# Side-chain replacements in an antibody Fv against a DUF2283 protein

The target was a DUF2283 domain-containing protein from Faecalibaculum rodentium.

Target sequence: MLSIKNPKIDYDSTYDVLYVRLNDSTNVYGDEEPDNLVFFRDLDTDEFVGITIMDYLHMLKTGDSRLSSVPANIDLSAINKSLNLRA

Starting Fv, numbered sequentially along each chain: VH: EVQLLESGPGLVKPSQTLSLTCTVSGGSVSRLEYDWSWIRQHPGKGLEWIGYIQPGRGTTYNPSLKSRVAMSVDTSKNQFSLTLSSVTAADTAVYYCARYIPLFRIFDIWGQGTLVTVSS VL: DIQMTQSPSSLSASVGDRVTIACRASQSISDYLNWYQQKPGKAPKLLIYAASTLQSGVPSRFSGSGSGTDFTLTISSVRPEDFATYFCQQSYTVPLTFGQGTKVDIK

All structures and effects on binding below are a prediction model's plausible estimates, and none was measured.

Variant 1. Heavy R57A shortened a CDR-H2 arginine that lay against target Y15 and V17. The mutant was predicted to bind less avidly than the starting design, which remained the incumbent. It could not be placed reliably on the target, but alanine was presumably too short to preserve those contacts.

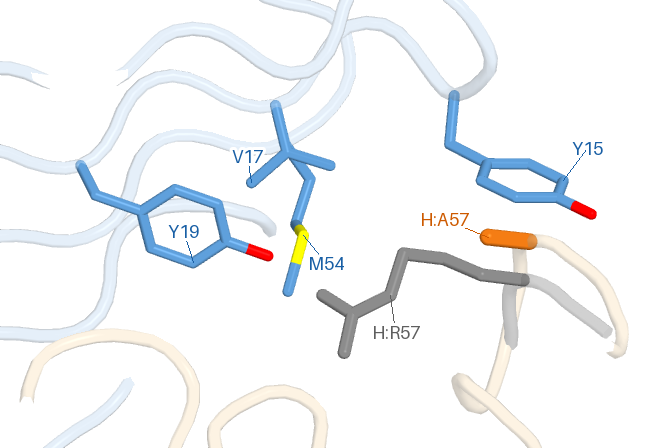
Heavy R57A near target Y15, V17, Y19 and M54, with the old side chain gray, the new one orange and target residues blue. The close-ups each come from a single predicted structure, whose polar contacts are dashed; the description keeps to bonds found in a majority of the models.

Variant 2. Heavy R105K exchanged a CDR-H3 arginine that formed a salt bridge with target D10. Put simply, the Fv was expected to stick more tightly, and this variant became the incumbent. Lysine kept the salt bridge and also packed against D10, suggesting that its smaller charged group fitted better.

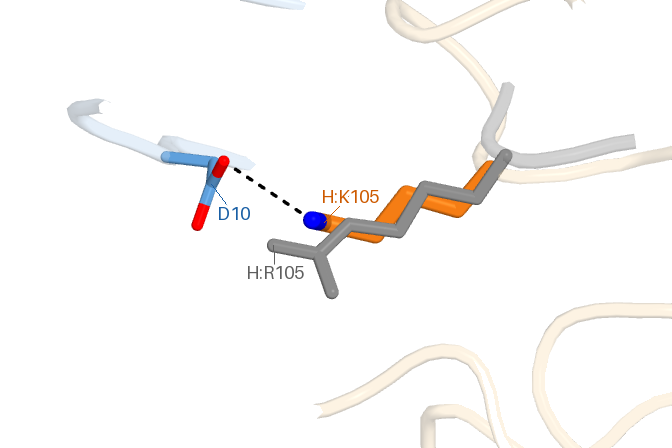
Heavy R105K beside target D10.

Variant 3. Light A50L enlarged a CDR-L2 alanine that only grazed target R21. The modelled interface became weaker than the incumbent's. No dependable pose emerged, although leucine may have crowded a space suited to a methyl group.

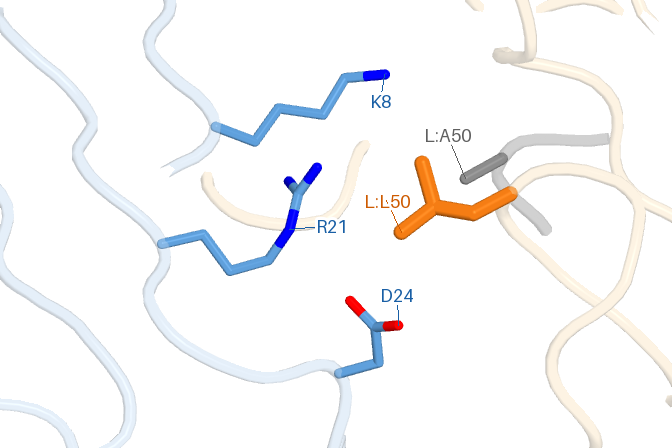
Light A50L near target K8, R21 and D24.

Variant 4. Heavy L103G removed a CDR-H3 side chain nestled against target Y19, R21 and F40. The replacement was predicted to impair binding severely. The variant's position on the target was uncertain, but glycine probably gave up hydrophobic packing and loosened the loop.

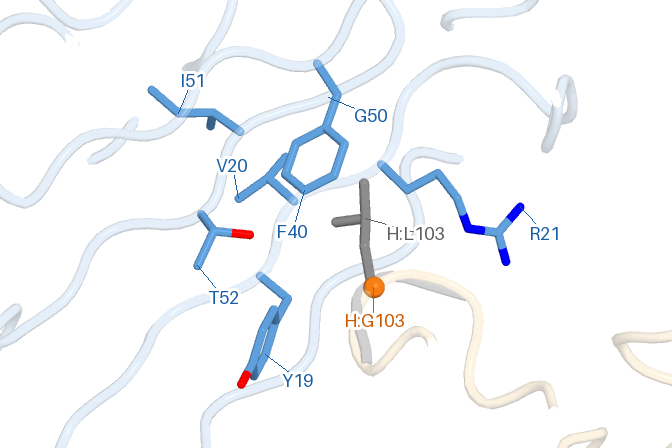
Heavy L103G, laid onto the earlier design's pose, among target Y19, R21 and F40.

Variant 5. Heavy L103V + light A50G trimmed both the leucine touching target Y19, R21 and F40 and the alanine skimming R21. The pair was a large predicted loss for binding. No trustworthy contacts could be assigned. Valine may have lacked leucine's reach, though its effect could not be separated from that of the glycine.

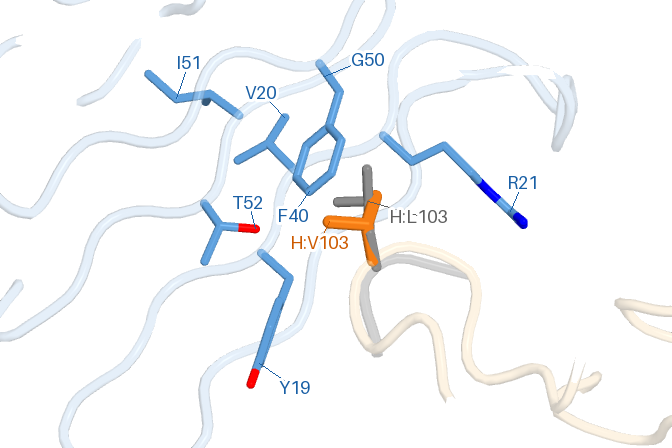
Heavy L103V among target Y19, R21 and F40.

Variant 6. Heavy F104H replaced a CDR-H3 phenylalanine that contacted target R21, D24, S25, T26, V28 and V49. The mutant was expected to bind far less avidly than the incumbent. Its placement was unresolved, but a smaller, more polar ring plausibly filled this broad site poorly.

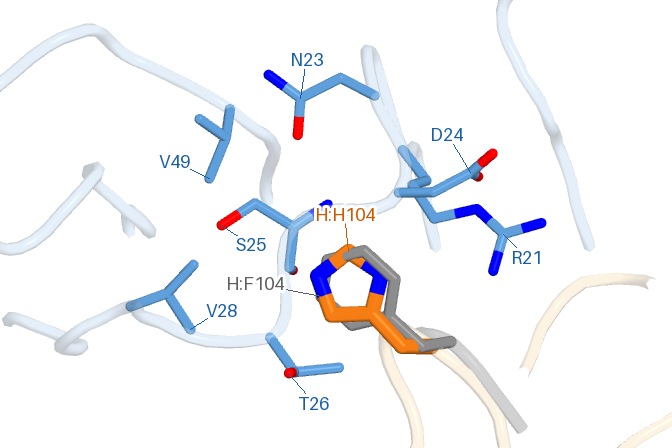
Heavy F104H near target R21, D24, S25, T26, V28 and V49.

Variant 7. Heavy I101F changed a CDR-H3 isoleucine that had no stable contact with the target. The Fv was predicted to stick much more tightly, and the variant became the incumbent. Phenylalanine reached target V28 and F40, while heavy F104 gave up its contact with V28. The ring apparently covered a hydrophobic patch beyond the reach of isoleucine.

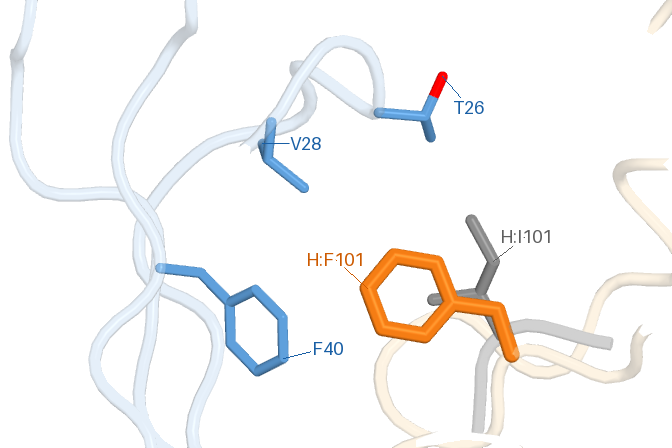
Heavy I101F beside target T26, V28 and F40.

Variant 8. Heavy Y34F removed the hydroxyl from a CDR-H1 tyrosine that brushed target F40. The computed interface became neither appreciably stronger nor weaker, so the incumbent stood. The new ring made no consistent target contact. Elsewhere, light Q55 gained packing against target T26, and heavy F104 lost it with target D24. The hydroxyl seemed to contribute little.

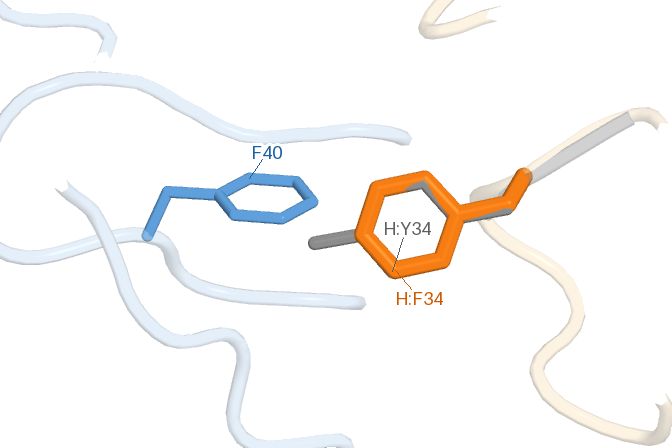
Heavy Y34F beside target F40.

Variant 9. Heavy Q54L replaced a CDR-H2 glutamine resting against target Y15. It was predicted to improve binding and was carried forward. Leucine kept that contact, and Y15 gained hydrogen bonds with heavy T60 and the backbone of heavy T59. Heavy R57 shifted from target Y15 and V17 to target M54. A nonpolar neighbor may have seated the tyrosine ring better for hydrogen bonding.

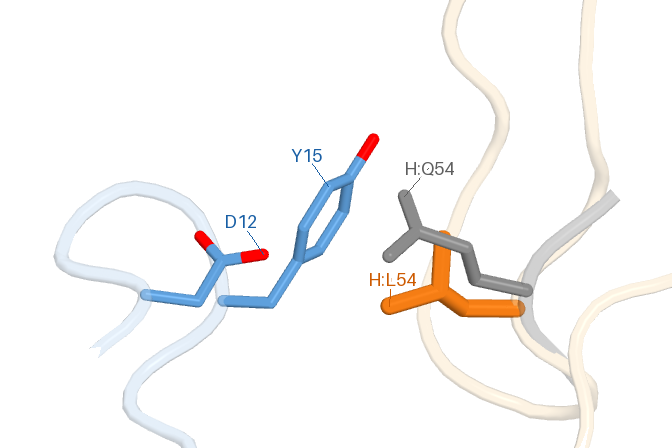
Heavy Q54L near target D12 and Y15.

Variant 10. Heavy F104M exchanged the ring that now touched target R21, D24, S25 and T26. This was a predicted loss for binding against the incumbent. Methionine retained only R21 and T26, while heavy R57 regained target Y15. Hydrophobicity alone seemed insufficient, as the flexible chain covered less of the target loop than the flat ring had.

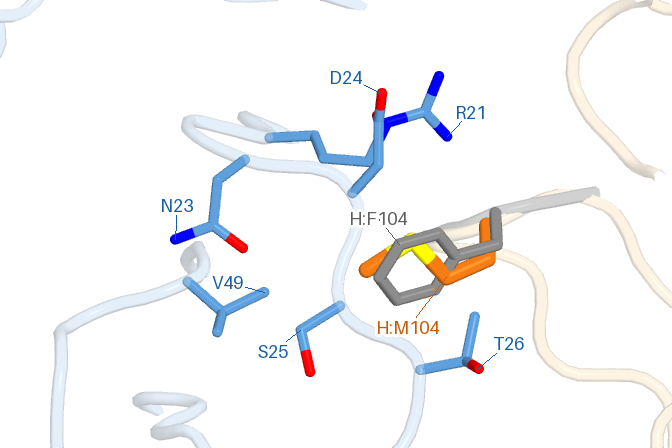
Heavy F104M near target R21, D24, S25 and T26.

Variant 11. Heavy E33R + heavy F101L altered a CDR-H1 glutamate lying on target V38 and F40 and the phenylalanine on target V28 and F40. The mutant was predicted to bind far less avidly than the incumbent. Arginine contacted target V38 and M54 and formed a salt bridge with target E32, whereas leucine merely grazed target T26. Heavy R31 lost its hydrogen bond to the target G30 backbone, and heavy L54 left target Y15. These losses probably outweighed the new charge pair.

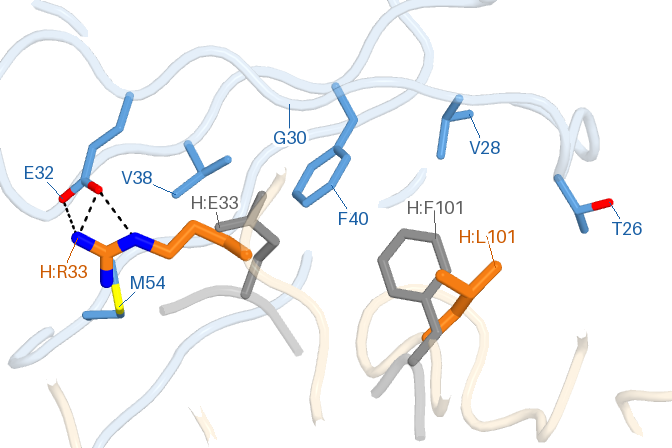
Heavy E33R + heavy F101L near target V28, E32, V38, F40 and M54.

Variant 12. Heavy R57N + heavy F104Y replaced the arginine, now touching target M54 and salt-bridged to target D55, and the ring against target R21, D24, S25 and T26. The Fv was expected to stick far less tightly than the incumbent. Asparagine held no steady contact, while tyrosine kept the ring's partners and added a hydrogen bond to the S25 backbone. Losing the arginine's interactions was the more obvious explanation, but a cost from the hydroxyl could not be excluded.

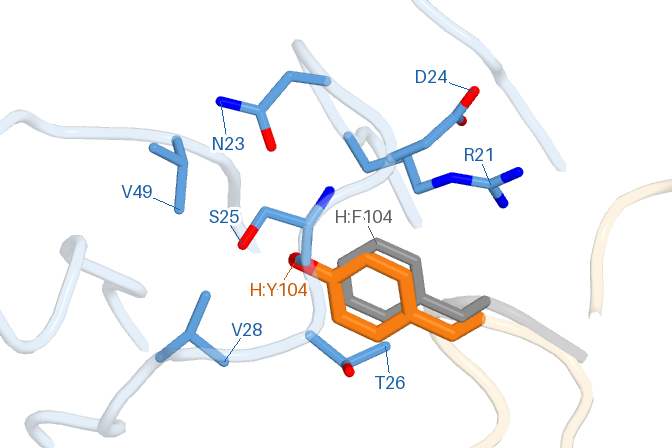
Heavy F104Y near target R21, D24, S25 and T26.

Variant 13. Heavy F101L alone replaced the ring spanning target V28 and F40. The modelled interface became weaker than the incumbent's. Leucine reached only F40, consistent with a need for the larger side chain. The loss was milder than in variant 11, implying that heavy E33R had added to the damage there.

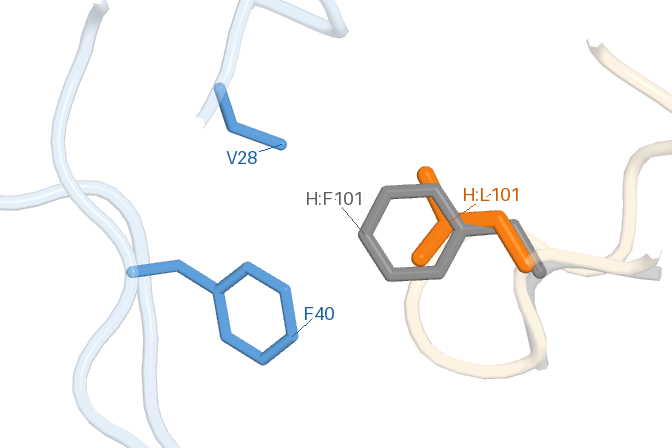
Heavy F101L beside target V28 and F40.

Variant 14. Heavy E33Y + heavy R57H changed the glutamate on target V38 and F40 and the arginine engaging target M54 and D55. Together they were predicted to impair binding. Tyrosine kept the glutamate's partners, histidine touched target Y15 instead of M54 and D55, and heavy R31 lost its bond to target G30. Either missing polar interaction could have contributed.

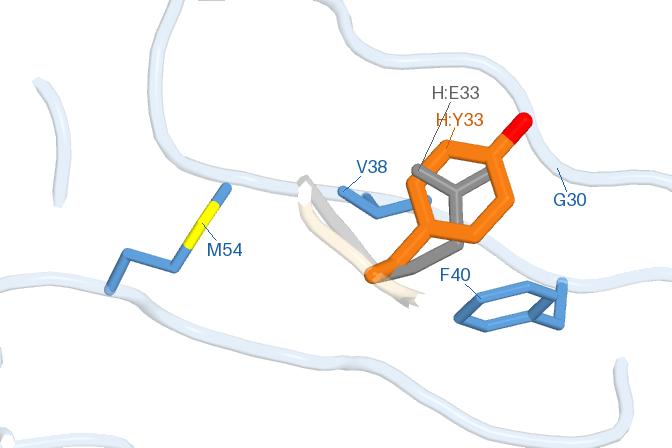
Heavy E33Y near target G30, V38, F40 and M54.

Variant 15. Heavy Y100R + light S91D replaced residues in CDR-H3 and CDR-L3 that had no persistent target contact. The pair was a predicted gain for binding, and the variant became the incumbent. Neither new residue engaged the target, so the contacts did not explain the result. The opposite charges might have steadied the loops, but neither replacement was tried alone.

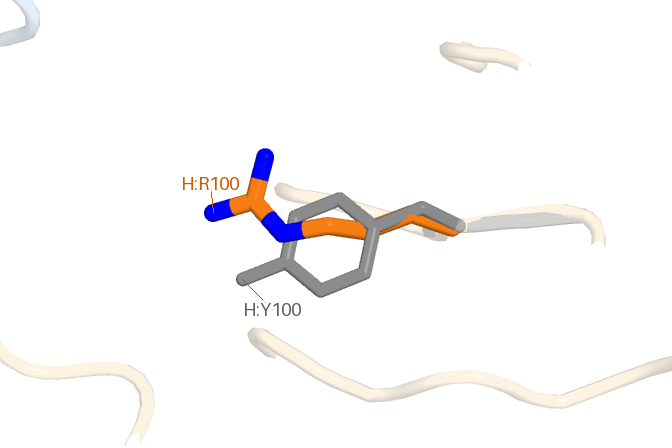
Heavy Y100R, with no target residue close enough to be drawn.

Variant 16. Heavy R57P + light Y49R replaced the arginine on target M54 and D55 and a framework tyrosine that touched target T26 and hydrogen-bonded to the target D24 backbone. The mutant was expected to bind far less avidly than the incumbent. Proline made no lasting contact. Light R49 preserved the tyrosine's interactions and added packing against D24, but light T53 lost D24 and light Q55 lost its hydrogen bond to T26. Disruption at either site may have been responsible.

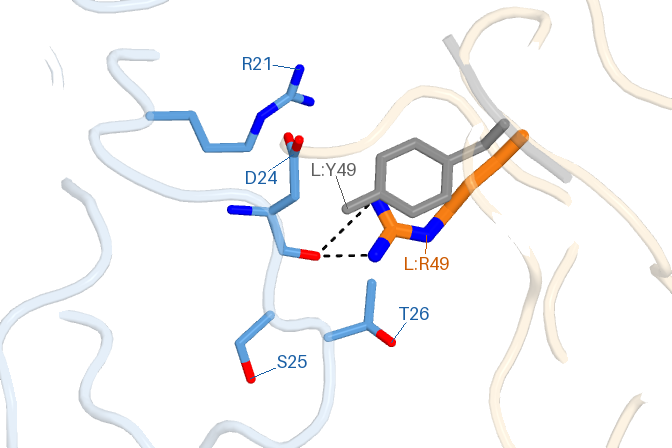
Light Y49R near target R21, D24, S25 and T26.

The best design overall was variant 15, carrying heavy Q54L + heavy Y100R + heavy I101F + heavy R105K + light S91D. It was predicted to bind far better than the starting Fv, with a confidently modelled interface.

Final sequence: VH: EVQLLESGPGLVKPSQTLSLTCTVSGGSVSRLEYDWSWIRQHPGKGLEWIGYILPGRGTTYNPSLKSRVAMSVDTSKNQFSLTLSSVTAADTAVYYCARRFPLFKIFDIWGQGTLVTVSS VL: DIQMTQSPSSLSASVGDRVTIACRASQSISDYLNWYQQKPGKAPKLLIYAASTLQSGVPSRFSGSGSGTDFTLTISSVRPEDFATYFCQQDYTVPLTFGQGTKVDIK

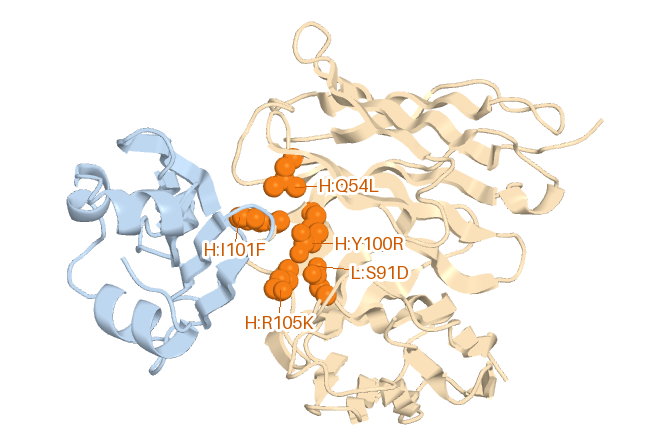
The whole final complex, with the target pale blue, the binder pale orange and side chains that differ from the start as orange spheres.

The predictions favored a hydrophobic CDR-H3 at the center of the interface: phenylalanine at heavy 101 for target V28 and F40, leucine at heavy 103 for target Y19, R21 and F40, and phenylalanine at heavy 104 for target R21 and the D24–T26 loop. Around this core they preferred leucine at heavy 54 against target Y15, lysine at heavy 105 beside target D10, and arginine at heavy 57 reaching target M54 and D55. Heavy R100 and light D91 were favored together, without direct target contact. The best model also retained heavy E33 on target V38 and F40, the salt bridge from light D31 to target K8, and hydrogen bonds from heavy R31, light Y49 and light Q55. The predictions argued against smaller side chains at heavy 57, 101, 103 and 104, against added bulk at light 50, and against gaining a new polar contact at the expense of established ones.